Reading a nanobody interface, one substitution at a time

The starting design is a 116-residue nanobody set against the helices and strands of an antibiotic biosynthesis monooxygenase from a Caldilineaceae bacterium. Every structure and binding outcome here is computed, not measured.

Target sequence: MIIIGGDMKIKVEHRADAIAAFVAMQQASQAEEGCITYVFSADLEAEDTIHLFEIWEDTETLAAHGQTAHMAAFREKMANYRISANIGRYSAEPAS

Starting nanobody: QVQLVESGGGLVRTGGSLRLSCAASGSFPFIYEVKWYRQAPGLQREWIATINNLGNATYASSVEGRFTGSRENEETVYLYLNNLEPEDTAVYYCEVEGWYGTGQYWGQGTQVTVSS

Predicted starting complex, target first:
Amino acid sequence: MIIIGGDMKIKVEHRADAIAAFVAMQQASQAEEGCITYVFSADLEAEDTIHLFEIWEDTETLAAHGQTAHMAAFREKMANYRISANIGRYSAEPAS
Amino acid sequence: QVQLVESGGGLVRTGGSLRLSCAASGSFPFIYEVKWYRQAPGLQREWIATINNLGNATYASSVEGRFTGSRENEETVYLYLNNLEPEDTAVYYCEVEGWYGTGQYWGQGTQVTVSS
């Protein structure tokens, strides 16, 4: 399994529009084949910070995610709202 | 910090072949897209190839059929240069874009010299 985790800093003046874009991306991504988990979460203390957590079955399904129409739309919108991102990628298996 | 290293350049004769690589190191999440450029002495930097996250490539007409891009893994992309001509002499650069549109990064380049 592939785990994606990290955060994005967004322009606070665009927070409402950015959240709408995150929700749309989340809903579309959750419907993809091979998507096990896909969630964006607001940081409890930092108004400008959105966390992400994704689990994908394999590298092929994650690669296909990168070519979706909703990924293209999300990248275009985030160019206007995102300040920075710190995202990690991990290969993992359930501990049990 | 992300660091990009182009390598594989060198001196070859006309008709020869080289393999260039573009490798990311450091805290780099993974490569979404790689673009290859070259700059010959006295000329502007020229786009020559784009390799997407699936490993599919598109090429400038000046190199199509002779150059082939491929992905080795999440951190390394190759550009195979075949049937090289003296006009291919240039410094070759890769530009890397990370997933989710995070940053664009450039290496320092690798010299390719094609002798007659």

Numbering runs sequentially along each chain, not by an antibody scheme. In the binder's CDR3 loop, Tyr100 lies among the target's Met8, Leu52, Met71, Phe74 and Ile87 and hydrogen-bonds to its Tyr38 and Glu54. CDR1 and CDR2 also meet the target, and the binder's Glu97 and Glu74 form salt bridges with target Arg75 and Arg89, respectively. Each step tests a substitution against the baseline, the best design so far.

1. Is the p.Trp99Phe variant predicted to bind less or more avidly than the baseline? About equally. In CDR3, Trp99 rests against the target's Leu62, Gly66 and Met71. The smaller phenylalanine ring keeps these partners and adds His65, while its backbone hydrogen-bonds to Arg75. Contacts made by the binder's Phe30 and Tyr32 rearrange with no net benefit, so tryptophan stays.

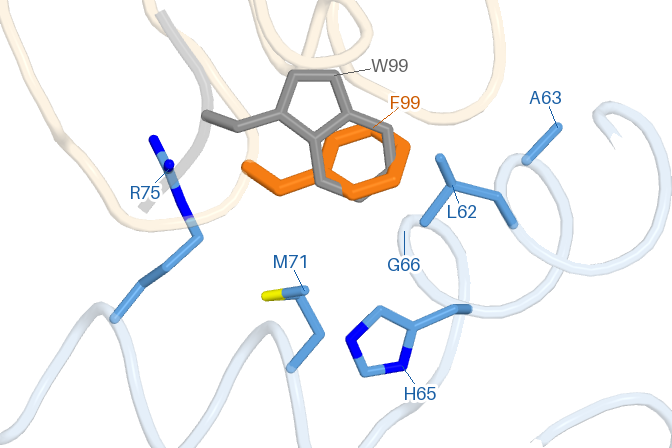
The p.Trp99Phe site, with the old side chain in gray, the new one in orange and target residues including Leu62, Gly66 and Met71 in blue. Each close-up shows one of several predicted models, with close polar atoms joined by dashes; some don't hold up in repeat predictions, and the text doesn't count them.

2. Is p.Asn56Lys neutral for predicted binding? Yes. Neither side chain at this CDR2 position makes steady contact with the target, so the added positive charge presumably finds no partner. The baseline stands.

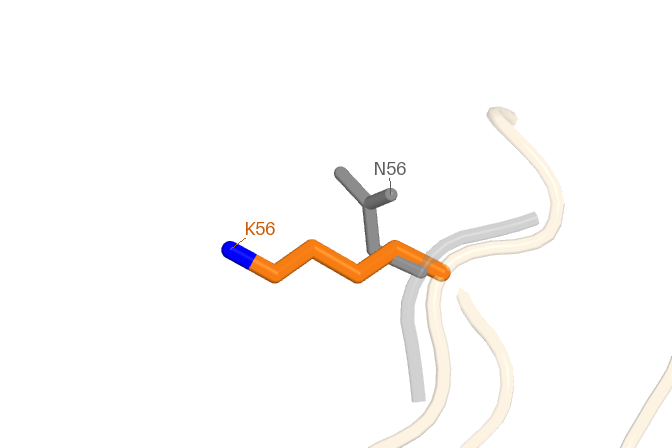
The p.Asn56Lys site, with no target residue near enough to draw.

3. Should p.Leu54Trp go forward to affinity maturation? No; it is predicted to undermine binding. Leu54, in CDR2, leans on the target's helical Ala63 and Gln67. With tryptophan, the complex has no reliable modelled arrangement. The bulky double ring may be hard to accommodate there, though no contacts are available to confirm this.

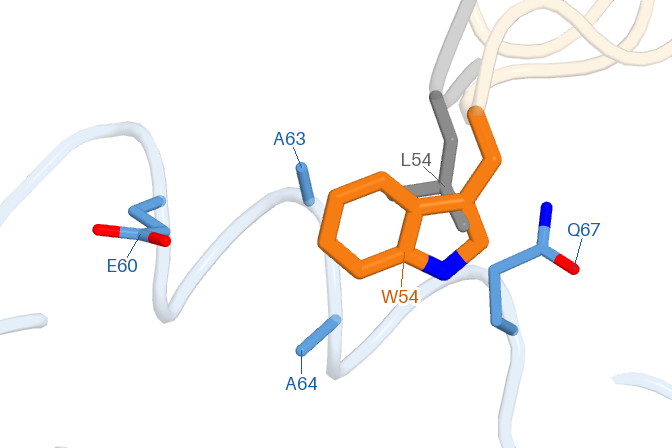
The p.Leu54Trp site beside target Glu60, Ala63, Ala64 and Gln67.

4. Will p.Phe30Tyr let the binder engage the target more strongly? No, about as strongly in the model. Phe30, in CDR1, touches Ile4 and Arg89 on the target's strands. Tyrosine retains only Arg89, and its hydroxyl gains no hydrogen bond to the target. Phenylalanine remains.

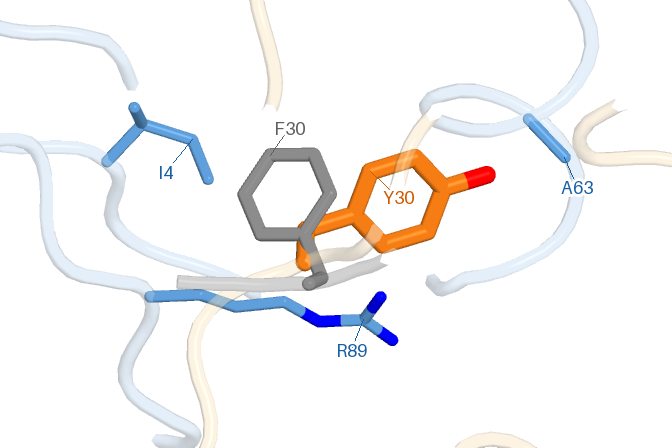
The p.Phe30Tyr site with target Ile4, Ala63 and Arg89.

5. Does the model have p.Tyr32Thr binding less or more avidly? Less avidly, so it is dropped. Tyr32, in CDR1, lies against the target's Gly66 and Arg75 and hydrogen-bonds to the Gly66 backbone. The threonine variant cannot be placed with confidence. Threonine also has a hydroxyl, but probably lacks the reach and broad face of the ring.

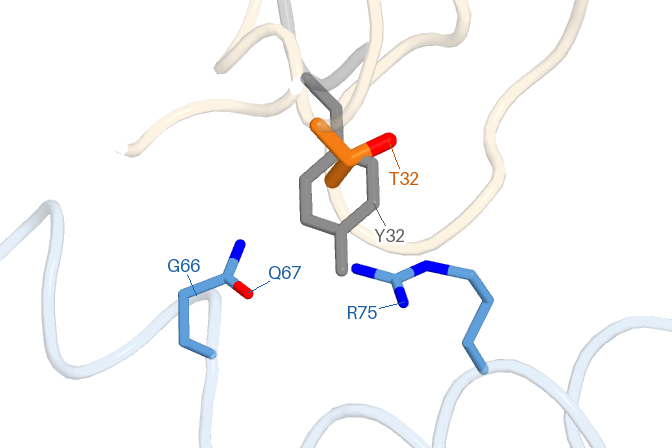
The p.Tyr32Thr site with target Gly66, Gln67 and Arg75.

6. As far as computed binding goes, is p.Pro29Thr a neutral change? Yes. This CDR1 proline only grazes the target's Ile87, and threonine just brushes Ile87 and Gly88. Such light contact apparently counts for little, and the baseline is unchanged.

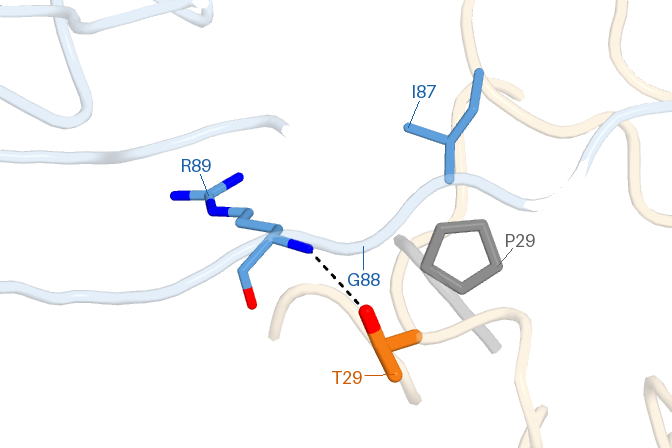
The p.Pro29Thr site near target Ile87, Gly88 and Arg89.

7. Does p.Leu54Asn belong in affinity maturation? It is optional, since predicted binding is about the same. The small, polar asparagine gives up leucine's packing on target Ala63 and Gln67, keeping only a faint touch on Gln67. The binder's Tyr32 and Asn53 lose hydrogen bonds to the target backbone, but other links appear, including a salt bridge from its Glu75 to target Arg89. These may offset one another, and leucine stays.

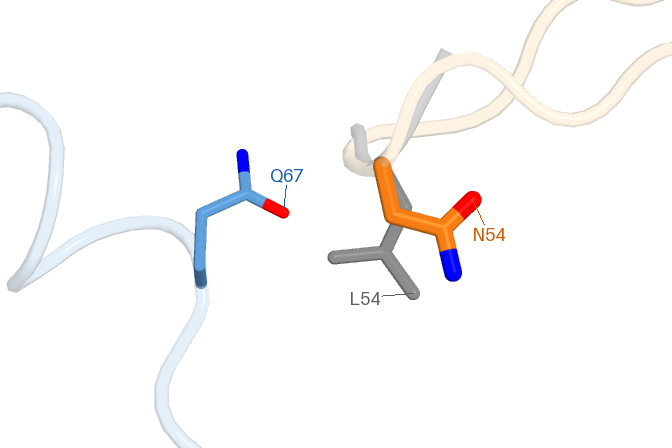
The p.Leu54Asn site by target Gln67, with the old binder laid onto the new pose.

8. Will p.Asn53Leu strengthen the modelled engagement? No, it stays about as strong. Asn53, in CDR2, hydrogen-bonds to the target's Gln67 and the backbone of Ala63. Leucine's nonpolar side chain cannot do this and instead settles against Thr59 and Ala63, while the binder's Tyr32 picks up a bond to Gln67. The asparagine's bonds look replaceable, but the swap is not adopted.

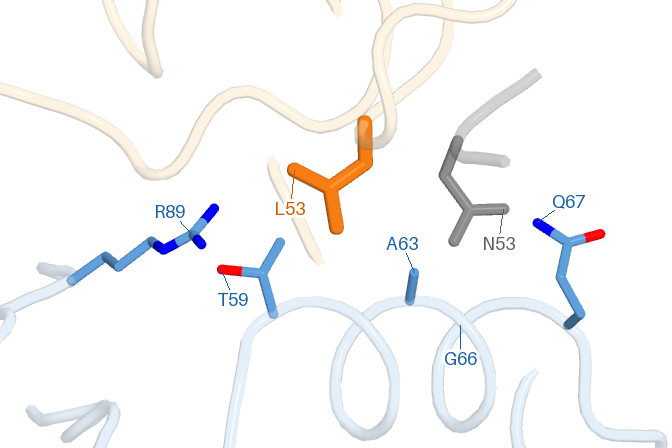
The p.Asn53Leu site with target Thr59, Ala63, Gly66 and Gln67.

9. Should we expect p.Leu54Tyr to bind less or more avidly than the baseline? About equally, so it is set aside. Tyrosine keeps the contact with target Gln67 and lets go of Ala63. The binder's Phe30 gains target Leu62, while its Tyr32 and Asn53 lose hydrogen bonds. A single ring appears to be tolerated where tryptophan is not.

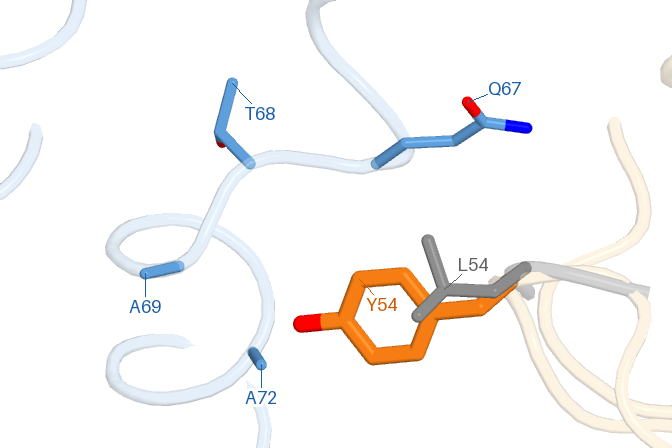
The p.Leu54Tyr site near target Gln67, Thr68, Ala69 and Ala72, with the old binder laid onto the new pose.

10. Is p.Tyr32Pro neutral in the prediction? No, it is detrimental and is discarded. It removes the ring that meets target Gly66 and Arg75, and no dependable binding arrangement emerges. Proline may also strain the loop, but the similar result with threonine suggests that losing tyrosine is the shared cause.

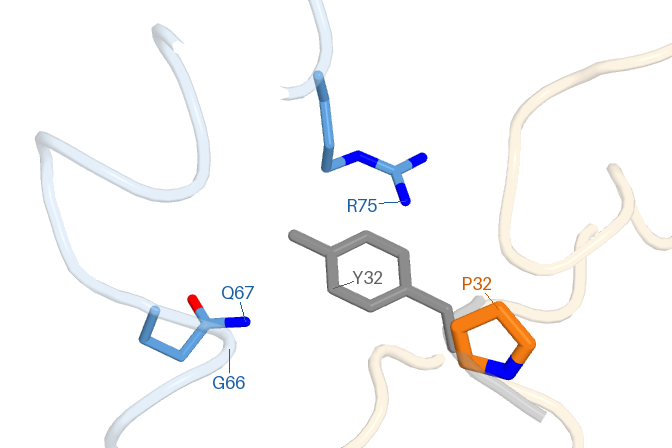
The p.Tyr32Pro site with target Gly66, Gln67 and Arg75, with the variant laid onto the earlier design's pose.

11. Should p.Gly101Glu advance to affinity maturation? Yes; it is predicted to boost binding and enters the baseline. In CDR3, the glycine backbone hydrogen-bonds to target Arg82, whereas glutamate hardly reaches that residue. Opposite charges could help, but no salt bridge forms between them. The binder's Trp99 gains a backbone hydrogen bond to target Arg75 while some packing is lost, so the contacts do not clearly explain the gain.

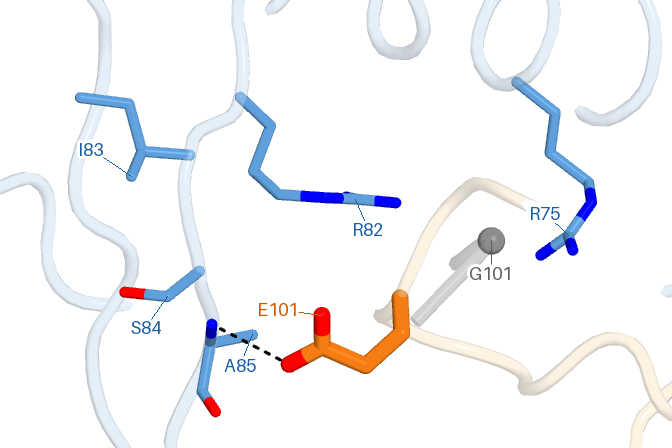
The p.Gly101Glu site with target Arg75, Arg82, Ile83, Ser84 and Ala85.

12. Will p.Tyr100Met let the binder hold the target more strongly? No, less strongly by prediction. In the current baseline, Tyr100 touches target Ile87 and its backbone bonds to Arg82. The variant adopts a different pose, with methionine against Met71, Phe74 and Met78 and its backbone bonded to Arg75. A flexible chain with neither ring nor hydroxyl probably anchors CDR3 less well, and tyrosine is retained.

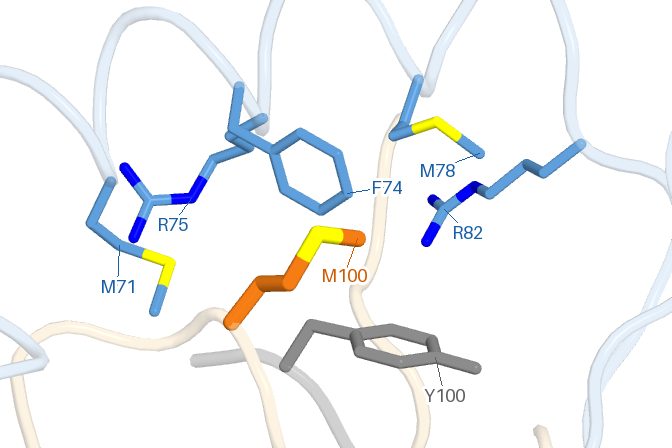
The p.Tyr100Met site among target Met71, Phe74, Arg75, Met78 and Arg82, with the old binder laid onto the new pose.

13. Is p.Pro29Leu computed to bind less or more avidly? More avidly, and it joins p.Gly101Glu in the baseline. Neither residue steadily touches the target, but the pose shifts. The binder's Phe28 gains target Ile87, and its Phe30 trades Gly88 for Ile4 and Leu62, while its Tyr32 leaves Gly66. The effect seems indirect. Threonine brought no gain on the earlier baseline, so simply removing proline may not be the explanation.

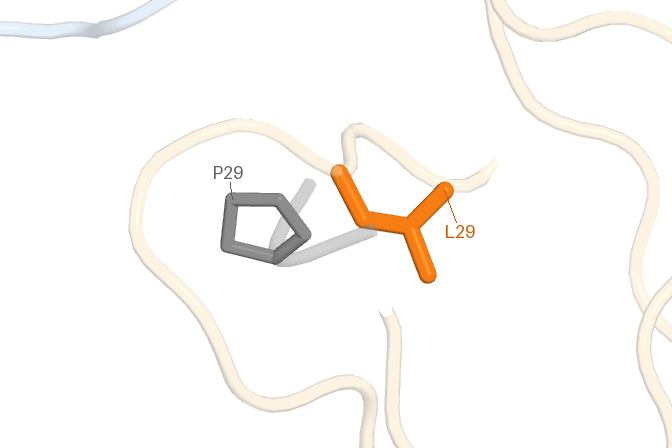
The p.Pro29Leu site, with no target residue close enough to show.

14. Is p.Glu33Tyr a neutral change for modelled binding? No, it is highly detrimental and is rejected. Glu33, in CDR1, has no steady target partner, yet the tyrosine variant yields no trustworthy pose. Contacts cannot account for this; the glutamate may help organize the binder's own loops.

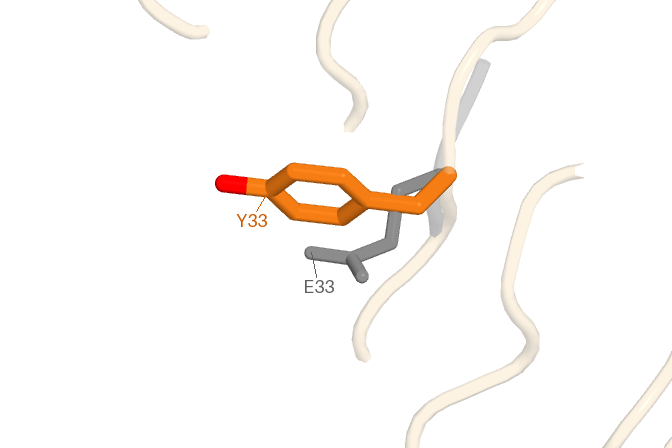
The p.Glu33Tyr site, with the variant laid onto the earlier design's pose and no target residue within drawing range.

15. Does p.Leu54His merit a place in affinity maturation? Yes; predicted binding improves, and it is carried forward. Histidine rests on target Gln67, as leucine does in this baseline. Farther away, the binder's Thr102 exchanges a hydrogen bond to the target's Arg82 backbone for one to Met78, and its Phe28 leaves Ile87. A compact polar ring may suit the glutamine, although the other substitutions at 54 were tested on an earlier baseline and the cause is uncertain.

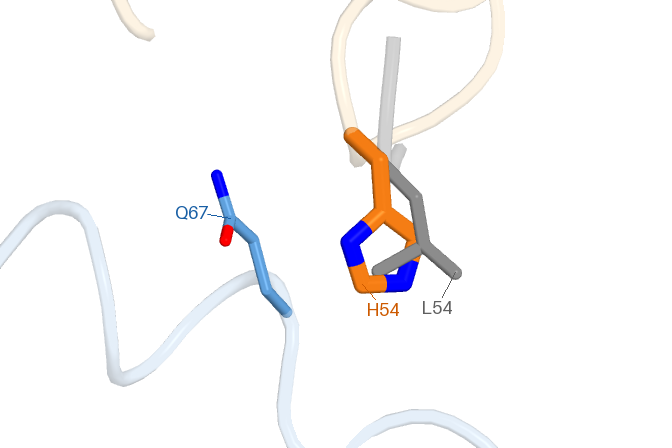
The p.Leu54His site against target Gln67.

16. Will p.Trp99Phe, made on the current baseline, engage the target more strongly? No, far less strongly in the model, so tryptophan stays. Trp99 now spans target Leu62, His65, Gly66 and Met71. Phenylalanine loses the first two, touches Arg75 and bonds through its backbone to Arg82. The pose shifts, and the binder's Tyr100 loses its hydrogen bond to target Tyr38. The same substitution was neutral in step 1, suggesting that the interface has come to depend on the larger ring.

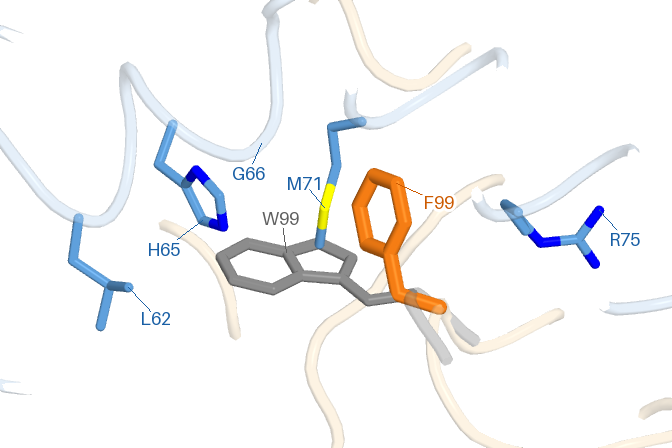
The p.Trp99Phe site with target Leu62, His65, Gly66, Met71 and Arg75.

17. Is the p.Thr102Phe variant expected to bind less or more avidly? Much less avidly, and it is not kept. Thr102, in CDR3, nestles against target Ala79, Arg82 and Ile83. It hydrogen-bonds to the backbones of Met78 and Ile83, and its own backbone also pairs with Ile83. Phenylalanine touches Arg75, Met78 and Arg82 but makes none of these bonds. Where this target helix gives way to a loop, a small hydroxyl-bearing residue seems to fit better than a nonpolar ring.

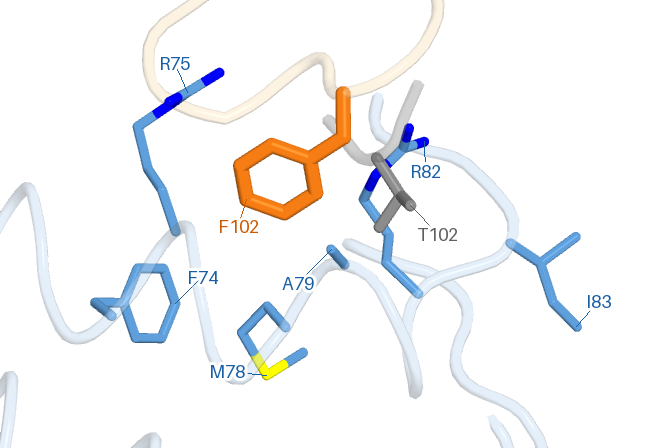
The p.Thr102Phe site with target Arg75, Met78, Ala79, Arg82 and Ile83.

18. With histidine now at binder position 54, is p.Glu33Tyr neutral? No, predicted binding again falls sharply, and glutamate stays. Neither side chain steadily contacts the target, but the binder's Thr102 loses its packing on Arg82, its bond to Met78 and its backbone pairing with Ile83. This fits an indirect role for Glu33 in positioning CDR3.

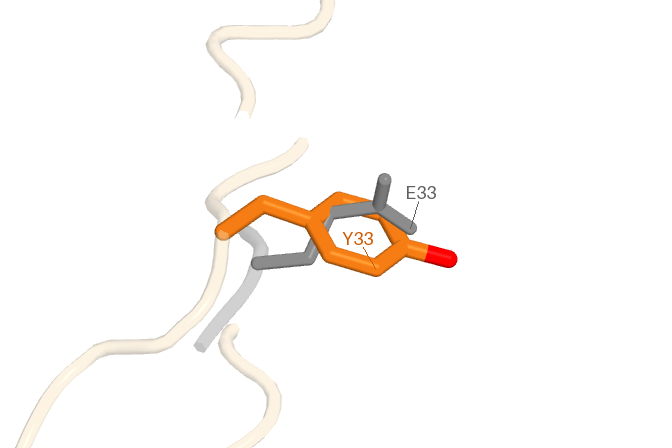
The p.Glu33Tyr site, with no target residue near enough to appear.

The best design overall comes from step 15 and combines p.Pro29Leu, p.Leu54His and p.Gly101Glu. Its predicted binding is far better than that of the starting design, though the modelled interface carries only moderate confidence.

Final nanobody: QVQLVESGGGLVRTGGSLRLSCAASGSFLFIYEVKWYRQAPGLQREWIATINNHGNATYASSVEGRFTGSRENEETVYLYLNNLEPEDTAVYYCEVEGWYETGQYWGQGTQVTVSS

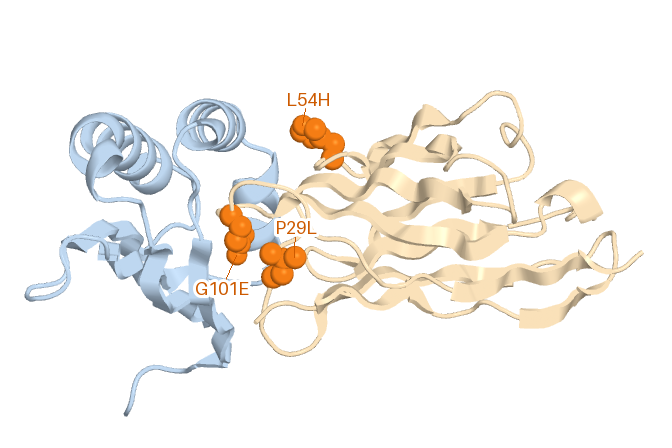
The whole final complex, with the target in pale blue, the binder in pale orange and the substituted side chains at 29, 54 and 101 as orange spheres.

For this target, the predictions favor an interface centered on CDR3. Binder position 99 prefers tryptophan, spread across target Leu62, His65, Gly66 and Met71. Position 100 prefers tyrosine, with its ring among target Met8, Leu52, Met71, Phe74 and Ile87 and hydrogen bonds to Tyr38, Glu54 and His65. Position 102 suits a small threonine that can bond to the target's Met78 and Ile83 backbones.

Around this core, the models favor tyrosine at binder position 32, against target Met71 and Arg75, and histidine at 54, against Gln67. They accept either tested ring at 30. The binder's Glu97 and Glu75 pair with target Arg75 and Arg89, respectively, though neither was varied. Leu29, Glu33 and Glu101 are favored in the binder despite making little or no direct contact.

The predictions argue against threonine or proline at binder position 32, tyrosine at 33, tryptophan at 54, methionine at 100 and phenylalanine at 102. They also disfavor phenylalanine at 99 in the final design, so a substitution that looks harmless on one baseline needs checking again on the next.